The binder covers a mostly helical face of a bacterial MmcQ/YjbR family DNA-binding protein, where hydrophobic side chains lie among charged ones, with loops at the edges.

Target sequence: MDGGLTSYDFRKSLPHLALSFPDATEQPHFEITSFRVGKKIFATLNADHNRATLLLPLLQQDAIVSLNPEAFSPVPNKWGTHGWTHVDLKQVKKGLLTDALEVAYTAVAPKKPTSATKSSKPTKSKAGRKS

Starting nanobody, numbered sequentially along the chain: QVQLVESGGGSVQAGGSLRLSCAASGSISNFLIVGWFRQAPGKEREGVAALRGRSGYTYYADSVKGRFTVSLDNAKNTVYLQMNSLKPEDTALYYCAAISRVRDSGGGLRIELYWGQGTQVTVSA

The predicted pose of the binder on its target:
């Protein structure tokens, strides 16, 4: 069993996880650090409050919040309806945090040339529209 | 394409047990997360139990800890939910769901969510 509850300090491990993704960067600002691919933010960390925020596609937000509502909740107001999701780093399990962070990163970083005729149809309201 | 097929639902008296099965068409180790959700009439859907496809790490909702066990049979490509000490509050439609990486034909990576059709569990007082 991996990912059991421990006294691990997710404030230190989350930056390593986020920066392990291709082309991910961090931009500290005050007590909040954003994690980005290019100009797009997929996660933030507020270390002083043991809180992260992830930008999750809405269907995955709903599923992940349902799995760990003690740690994951939509940000109140319109940001939550666009997929922004609070994570209480004292309550989250490492395995789920790692997976949720991958979901957030992947949703904003489609870095491949799209030359195929058919691809999965993204949700229009959250997918960027280019091409 | 991923298909998830649940089975094992039914009616049982409080205190009884049921075992749900979720047979997957793809290798479970290729999923990020596979697990069980439930929805009772008039309530929001909630997560019940899940496991990571590669590592087997498990998660349980507080309302089912100690009573439910999620497990994986790799040989059968099947996820199980063993439900013991059932309560009327456990009455719901139970769904298997998986979050998976999907590579489109252009090589782009997406995260997709797949649901089974659901199986009914009814617990009478």

Structures and outcomes here are computed, not measured: each effect comes from comparing predicted interfaces. Substitutions are always in the nanobody, and each candidate is made from the running best and compared with it.

## Candidate 1: R52->S and E112->Y

In CDR2, R52 lies against target G95 and forms a salt bridge with D99, while E112 in CDR3 grazes target Q60. What happens with serine and tyrosine in their places?

Result: Predicted affinity is much higher, and both substitutions enter the running best. S52 hydrogen-bonds to D99, and Y112 still only grazes Q60. Binder R54 gains a salt bridge with target E102, and binder G108 a backbone bond with target K111. The smaller serine may let CDR2 settle closer, though neither substitution is tested alone.

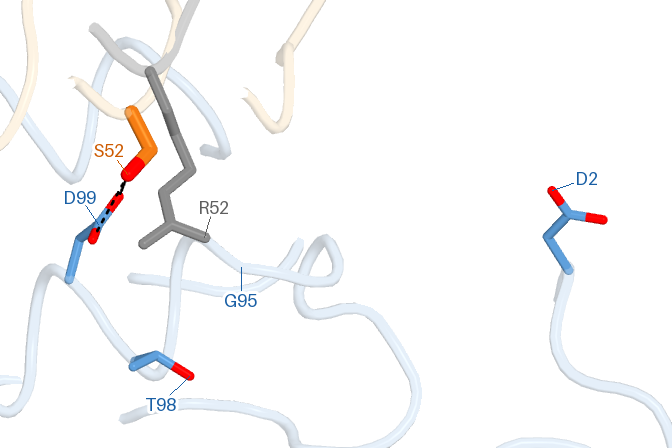
R52->S near target G95, T98 and D99, with the old side chain gray, the new one orange and target residues blue. Each close-up shows one of several predicted models, with close polar atoms joined by dashes; the text follows the consensus of the predictions, so the two can differ.

## Candidate 2: Y57->H and L113->F

Y57 in CDR2 rests on target K94 and G95, and L113 in CDR3 on target L59. How do histidine and phenylalanine compare?

Result: Computed binding goes down. F113 reaches target L59, Q60 and A63, but H57 hardly meets the K94 loop. The lost packing may outweigh the gain, or phenylalanine may fit poorly.

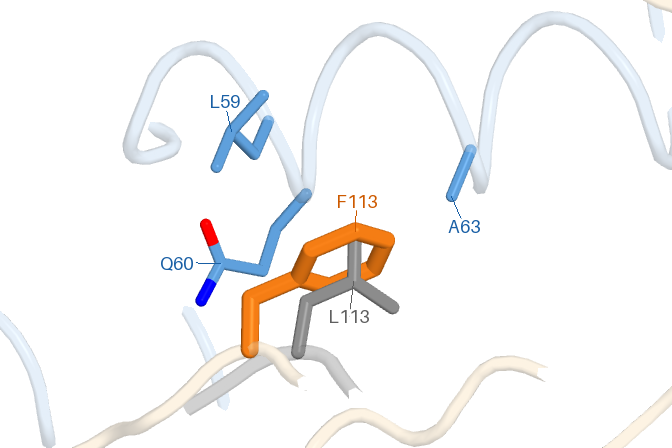
L113->F beside target L59, Q60 and A63.

## Candidate 3: Y57->F and L113->R

What if the same residues, on target K94 and G95 and on target L59, become phenylalanine and arginine?

Result: This pair has far lower predicted affinity. F57 lies against target K93 and K94, and R113 touches L59 and hydrogen-bonds to its backbone. A charge may suit that greasy neighbor poorly, but the missing tyrosine hydroxyl could also matter.

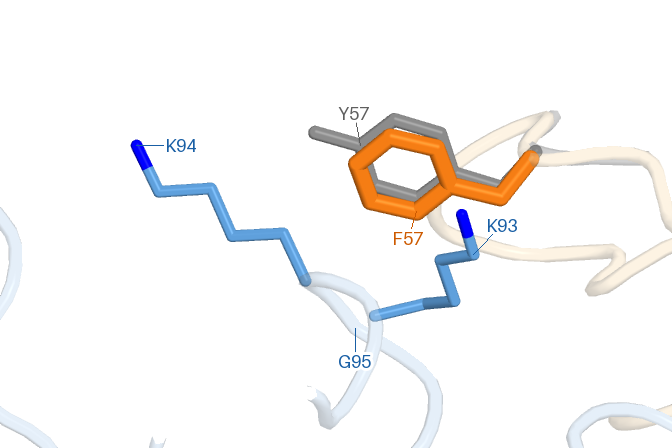
Y57->F near target K93, K94 and G95, with the old binder laid onto the new pose.

## Candidate 4: R54->G

R54 in CDR2 forms a salt bridge with target E102. What does removing its side chain do?

Result: Computed binding is about the same, so the running best stands. G54 makes no lasting contact, and binder G108 loses its bond to target K111. Both interactions seem dispensable, perhaps because water competes well for exposed polar groups.

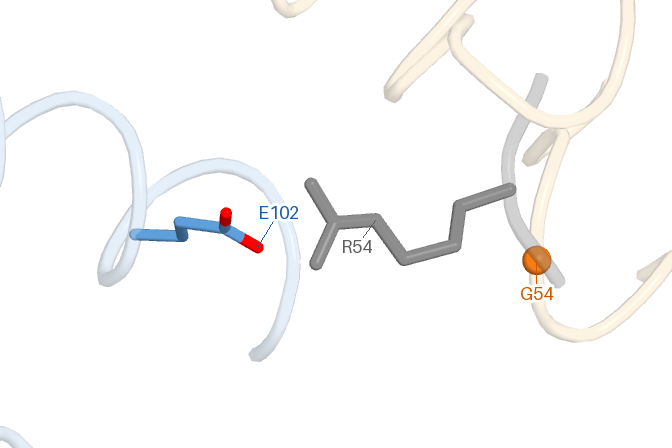
R54->G beside target E102.

## Candidate 5: L32->P and G108->Q

L32 in CDR1 leans on target E102, and G108 in CDR3 bonds backbone to backbone with target K111. How do proline and glutamine fare?

Result: Predicted affinity is much lower, and the binder cannot be placed reliably, so no contacts explain it. Adding proline and replacing glycine both restrict the backbone, and either could distort a loop.

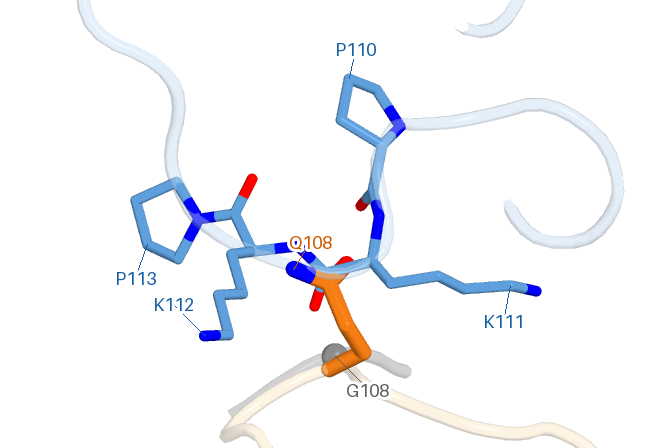
G108->Q near target P110, K111, K112 and P113, with the variant laid onto the earlier pose.

## Candidate 6: L32->K and Y59->Q

L32 touches target E102. Y59 in CDR2 now lies across target K93, G95 and L96, hydrogen-bonding to D99 and the G95 backbone. What do lysine and glutamine do here?

Result: Computed binding goes down sharply, leaving no trustworthy pose. Lysine could in principle pair with E102, while glutamine gives up a broad aromatic face. That loss is a plausible cause, but the two effects cannot be separated.

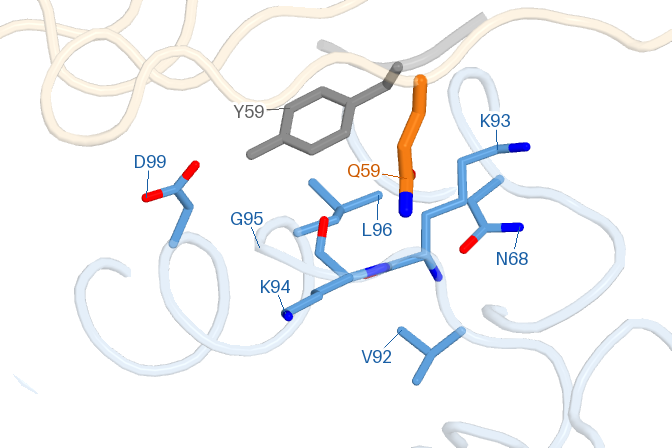
Y59->Q near target K93, G95, L96 and D99, with the variant laid onto the earlier pose.

## Candidate 7: R54->L

What happens when R54, the salt-bridge partner of target E102, becomes a hydrophobic leucine?

Result: Predicted affinity is essentially unchanged, and arginine stays. Like glycine, L54 finds no stable partner, again suggesting that this position contributes little in this design.

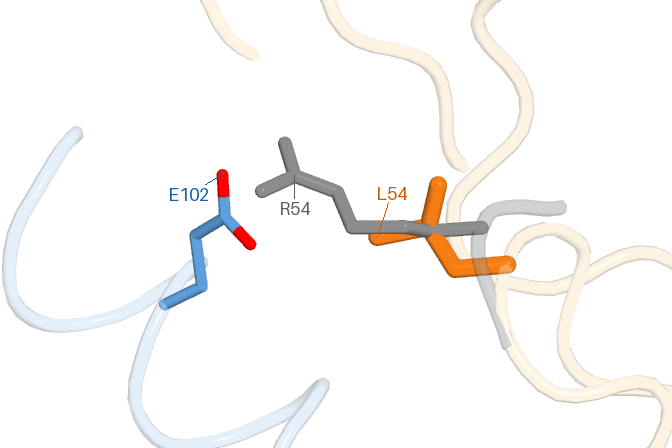
R54->L beside target E102.

## Candidate 8: G107->L

G107 in CDR3 only brushes target K111. What does a leucine side chain change?

Result: Computed binding holds level, and glycine is kept. L107 makes just as little contact with K111, so the added bulk probably has nothing to fill.

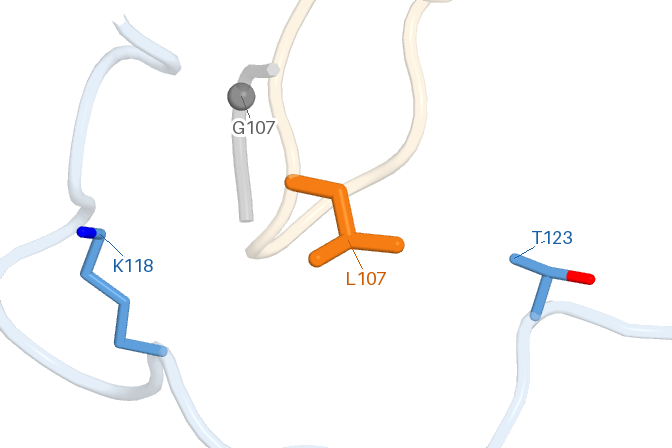
G107->L with target K118 and T123, the old binder laid onto the new pose.

## Candidate 9: I33->V and Y59->F

I33 in CDR1 sits against target I64 and D99, while Y59 covers target K93, G95 and L96 and hydrogen-bonds to G95 and D99. What follows from trimming both?

Result: The binder shifts, and predicted affinity is far lower. V33 touches L96 and D99 but no longer I64. F59 keeps K93 and L96 without the hydrogen bonds. Either loss could be responsible.

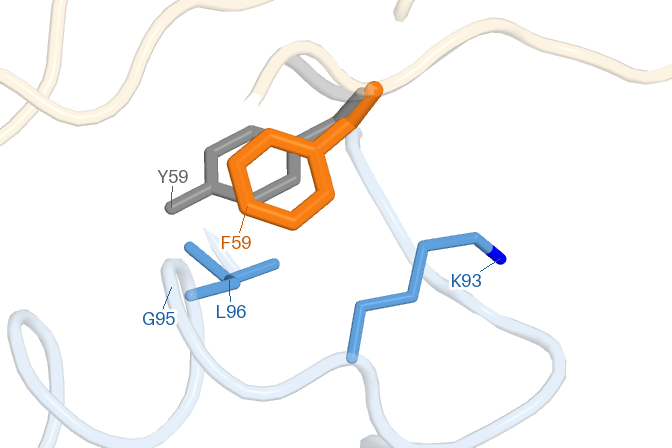
Y59->F near target K93, G95 and L96, with the old binder laid onto the new pose.

## Candidate 10: I99->F

Binder I99 in CDR3 contacts target Q60 and I64. How does an aromatic ring fare there?

Result: Computed binding goes up, and F99 joins the running best. The ring keeps both contacts and adds target A63 and V103, probably filling a hydrophobic hollow between the helices more completely. Binder R54 also picks up target T98 and a salt bridge with D99.

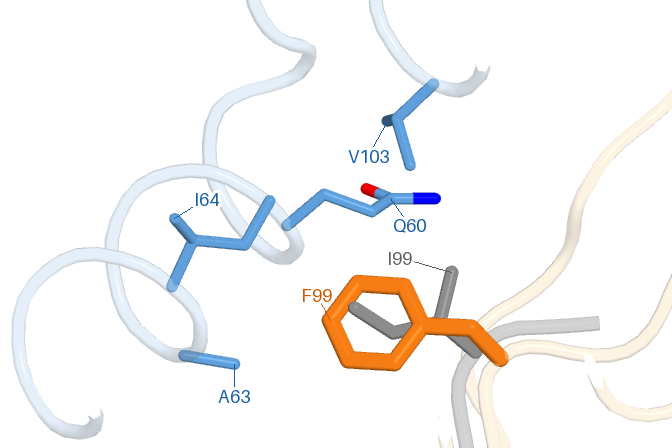
I99->F among target Q60, A63, I64 and V103.

## Candidate 11: L32->H

L32 now rests on target D99 and E102. What is the effect of a histidine?

Result: Predicted affinity is lower. H32 keeps both neighbors and hydrogen-bonds to the D99 backbone, but the pose shifts and binder R54 loses its bridge to D99. The stiffer, more polar ring may fit less comfortably than leucine.

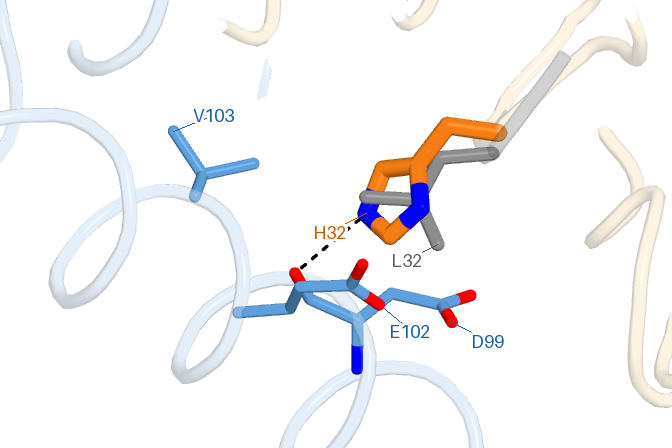
L32->H beside target D99, E102 and V103.

## Candidate 12: Y59->G and R110->E

Y59 packs and hydrogen-bonds along target K93, G95, L96 and D99. R110 in CDR3 bonds to the backbone of target T106 and A109 and lies against the like-charged K111. What do glycine and glutamate bring?

Result: Computed binding goes down as the pose moves. G59 scarcely reaches K93, and E110 only skims T106 and K111. Removing the charge repulsion apparently cannot repay the packing and hydrogen bonds lost at these positions.

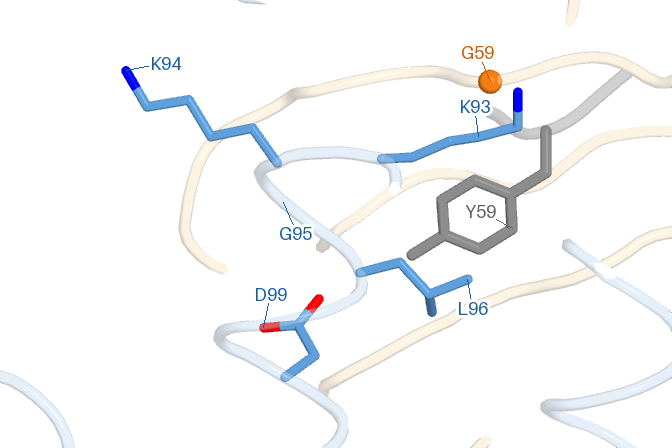
Y59->G near target K93, K94, G95, L96 and D99.

## Candidate 13: S52->Y

S52 hydrogen-bonds to target D99. How does the interface respond to tyrosine?

Result: Predicted affinity is much lower. Y52 meets target L96 instead, and the binder is displaced, with its Y57 leaving target K94 and its framework G47 losing a bond to target S66. Together with the earlier arginine, this suggests there is little room here.

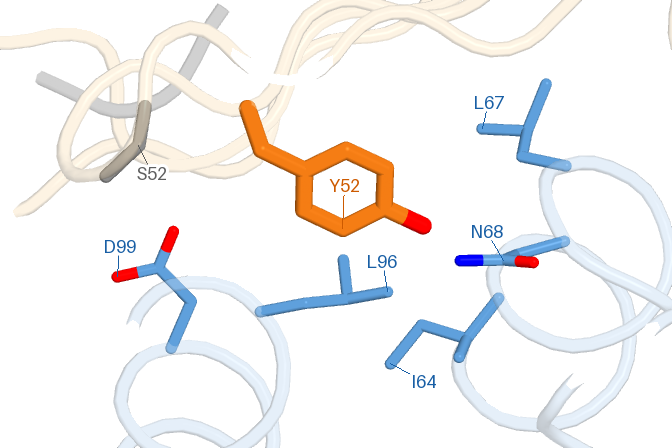
S52->Y among target I64, L67, N68, L96 and D99.

## Candidate 14: R101->H and L113->D

In CDR3, R101 forms a salt bridge with target E102, and L113 lies on target L59 and Q60. What about histidine and aspartate?

Result: Computed binding goes down steeply, and no dependable pose emerges. Histidine is shorter and mostly neutral, and aspartate would put a charge beside a leucine, so either might be at fault.

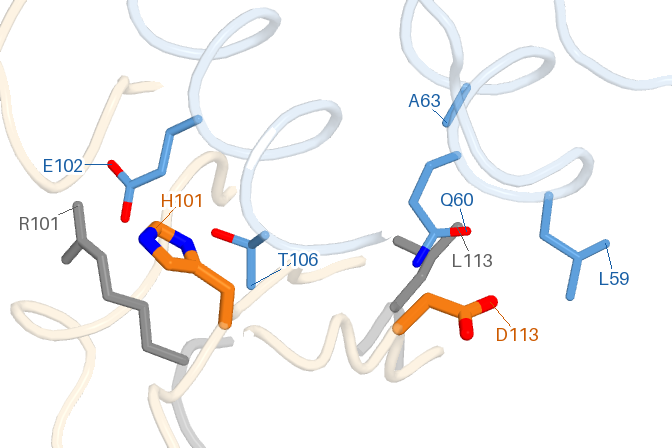
R101->H and L113->D near target L59, Q60, A63, E102 and T106, with the variant laid onto the earlier pose.

## Candidate 15: Y59->F

Y59 covers target K93, G95 and L96 and hydrogen-bonds to G95, L96 and D99. What does removing only its hydroxyl do?

Result: Predicted affinity barely moves, and tyrosine stays. F59 keeps the packing without the hydrogen bonds, so the ring seems to be what counts. Candidate 9's drop thus points toward I33->V or the combination, although that design lacked F99.

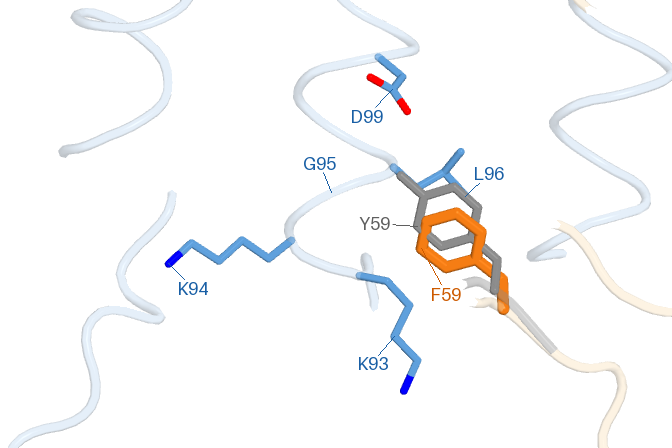
Y59->F near target K93, K94, G95, L96 and D99.

## Candidate 16: F99->L and L109->P

F99 contacts target Q60, A63, I64 and V103, while L109 in CDR3 just brushes target T106. How do leucine and proline compare?

Result: Computed binding goes down a long way. L99 loses A63 and V103, P109 remains marginal, and binder G47, Y59 and Y60 lose hydrogen bonds. Leucine probably underfills the hollow, as isoleucine seemed to, though proline may also bend the loop.

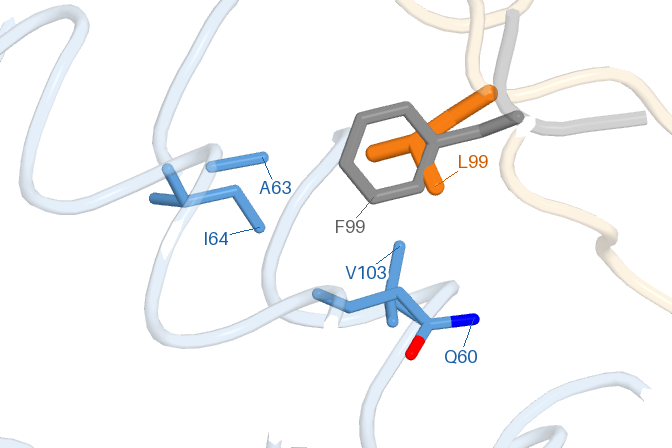
F99->L among target Q60, A63, I64 and V103.

## What this target wants

The best design is candidate 10, carrying R52->S, E112->Y and I99->F, with much higher predicted affinity than the start.

Final sequence: QVQLVESGGGSVQAGGSLRLSCAASGSISNFLIVGWFRQAPGKEREGVAALSGRSGYTYYADSVKGRFTVSLDNAKNTVYLQMNSLKPEDTALYYCAAFSRVRDSGGGLRIYLYWGQGTQVTVSA

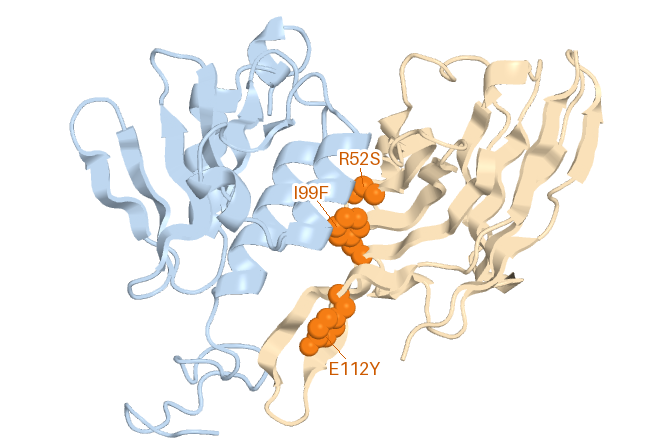
The final complex, with the target pale blue, the binder pale orange and side chains that differ from the start as orange spheres.

The predictions favor an aromatic ring at binder position 99, against target A63, I64 and V103, and a small hydrogen-bonding residue at 52, facing target D99. Position 59 appears to need a ring over target K93, G95 and L96, with the hydroxyl optional. Leucine is preferred to histidine at 32.

Binder I33, Y57, R101, R110 and L113 also look worth keeping, though each was changed only in a pair. Positions 54 and 107 tolerate the substitutions tried but gain nothing.

The predictions argue against bulk at 52 and, less certainly, against charge at 113 and proline at 32 or 109. Overall, they favor close packing over additional polar contacts.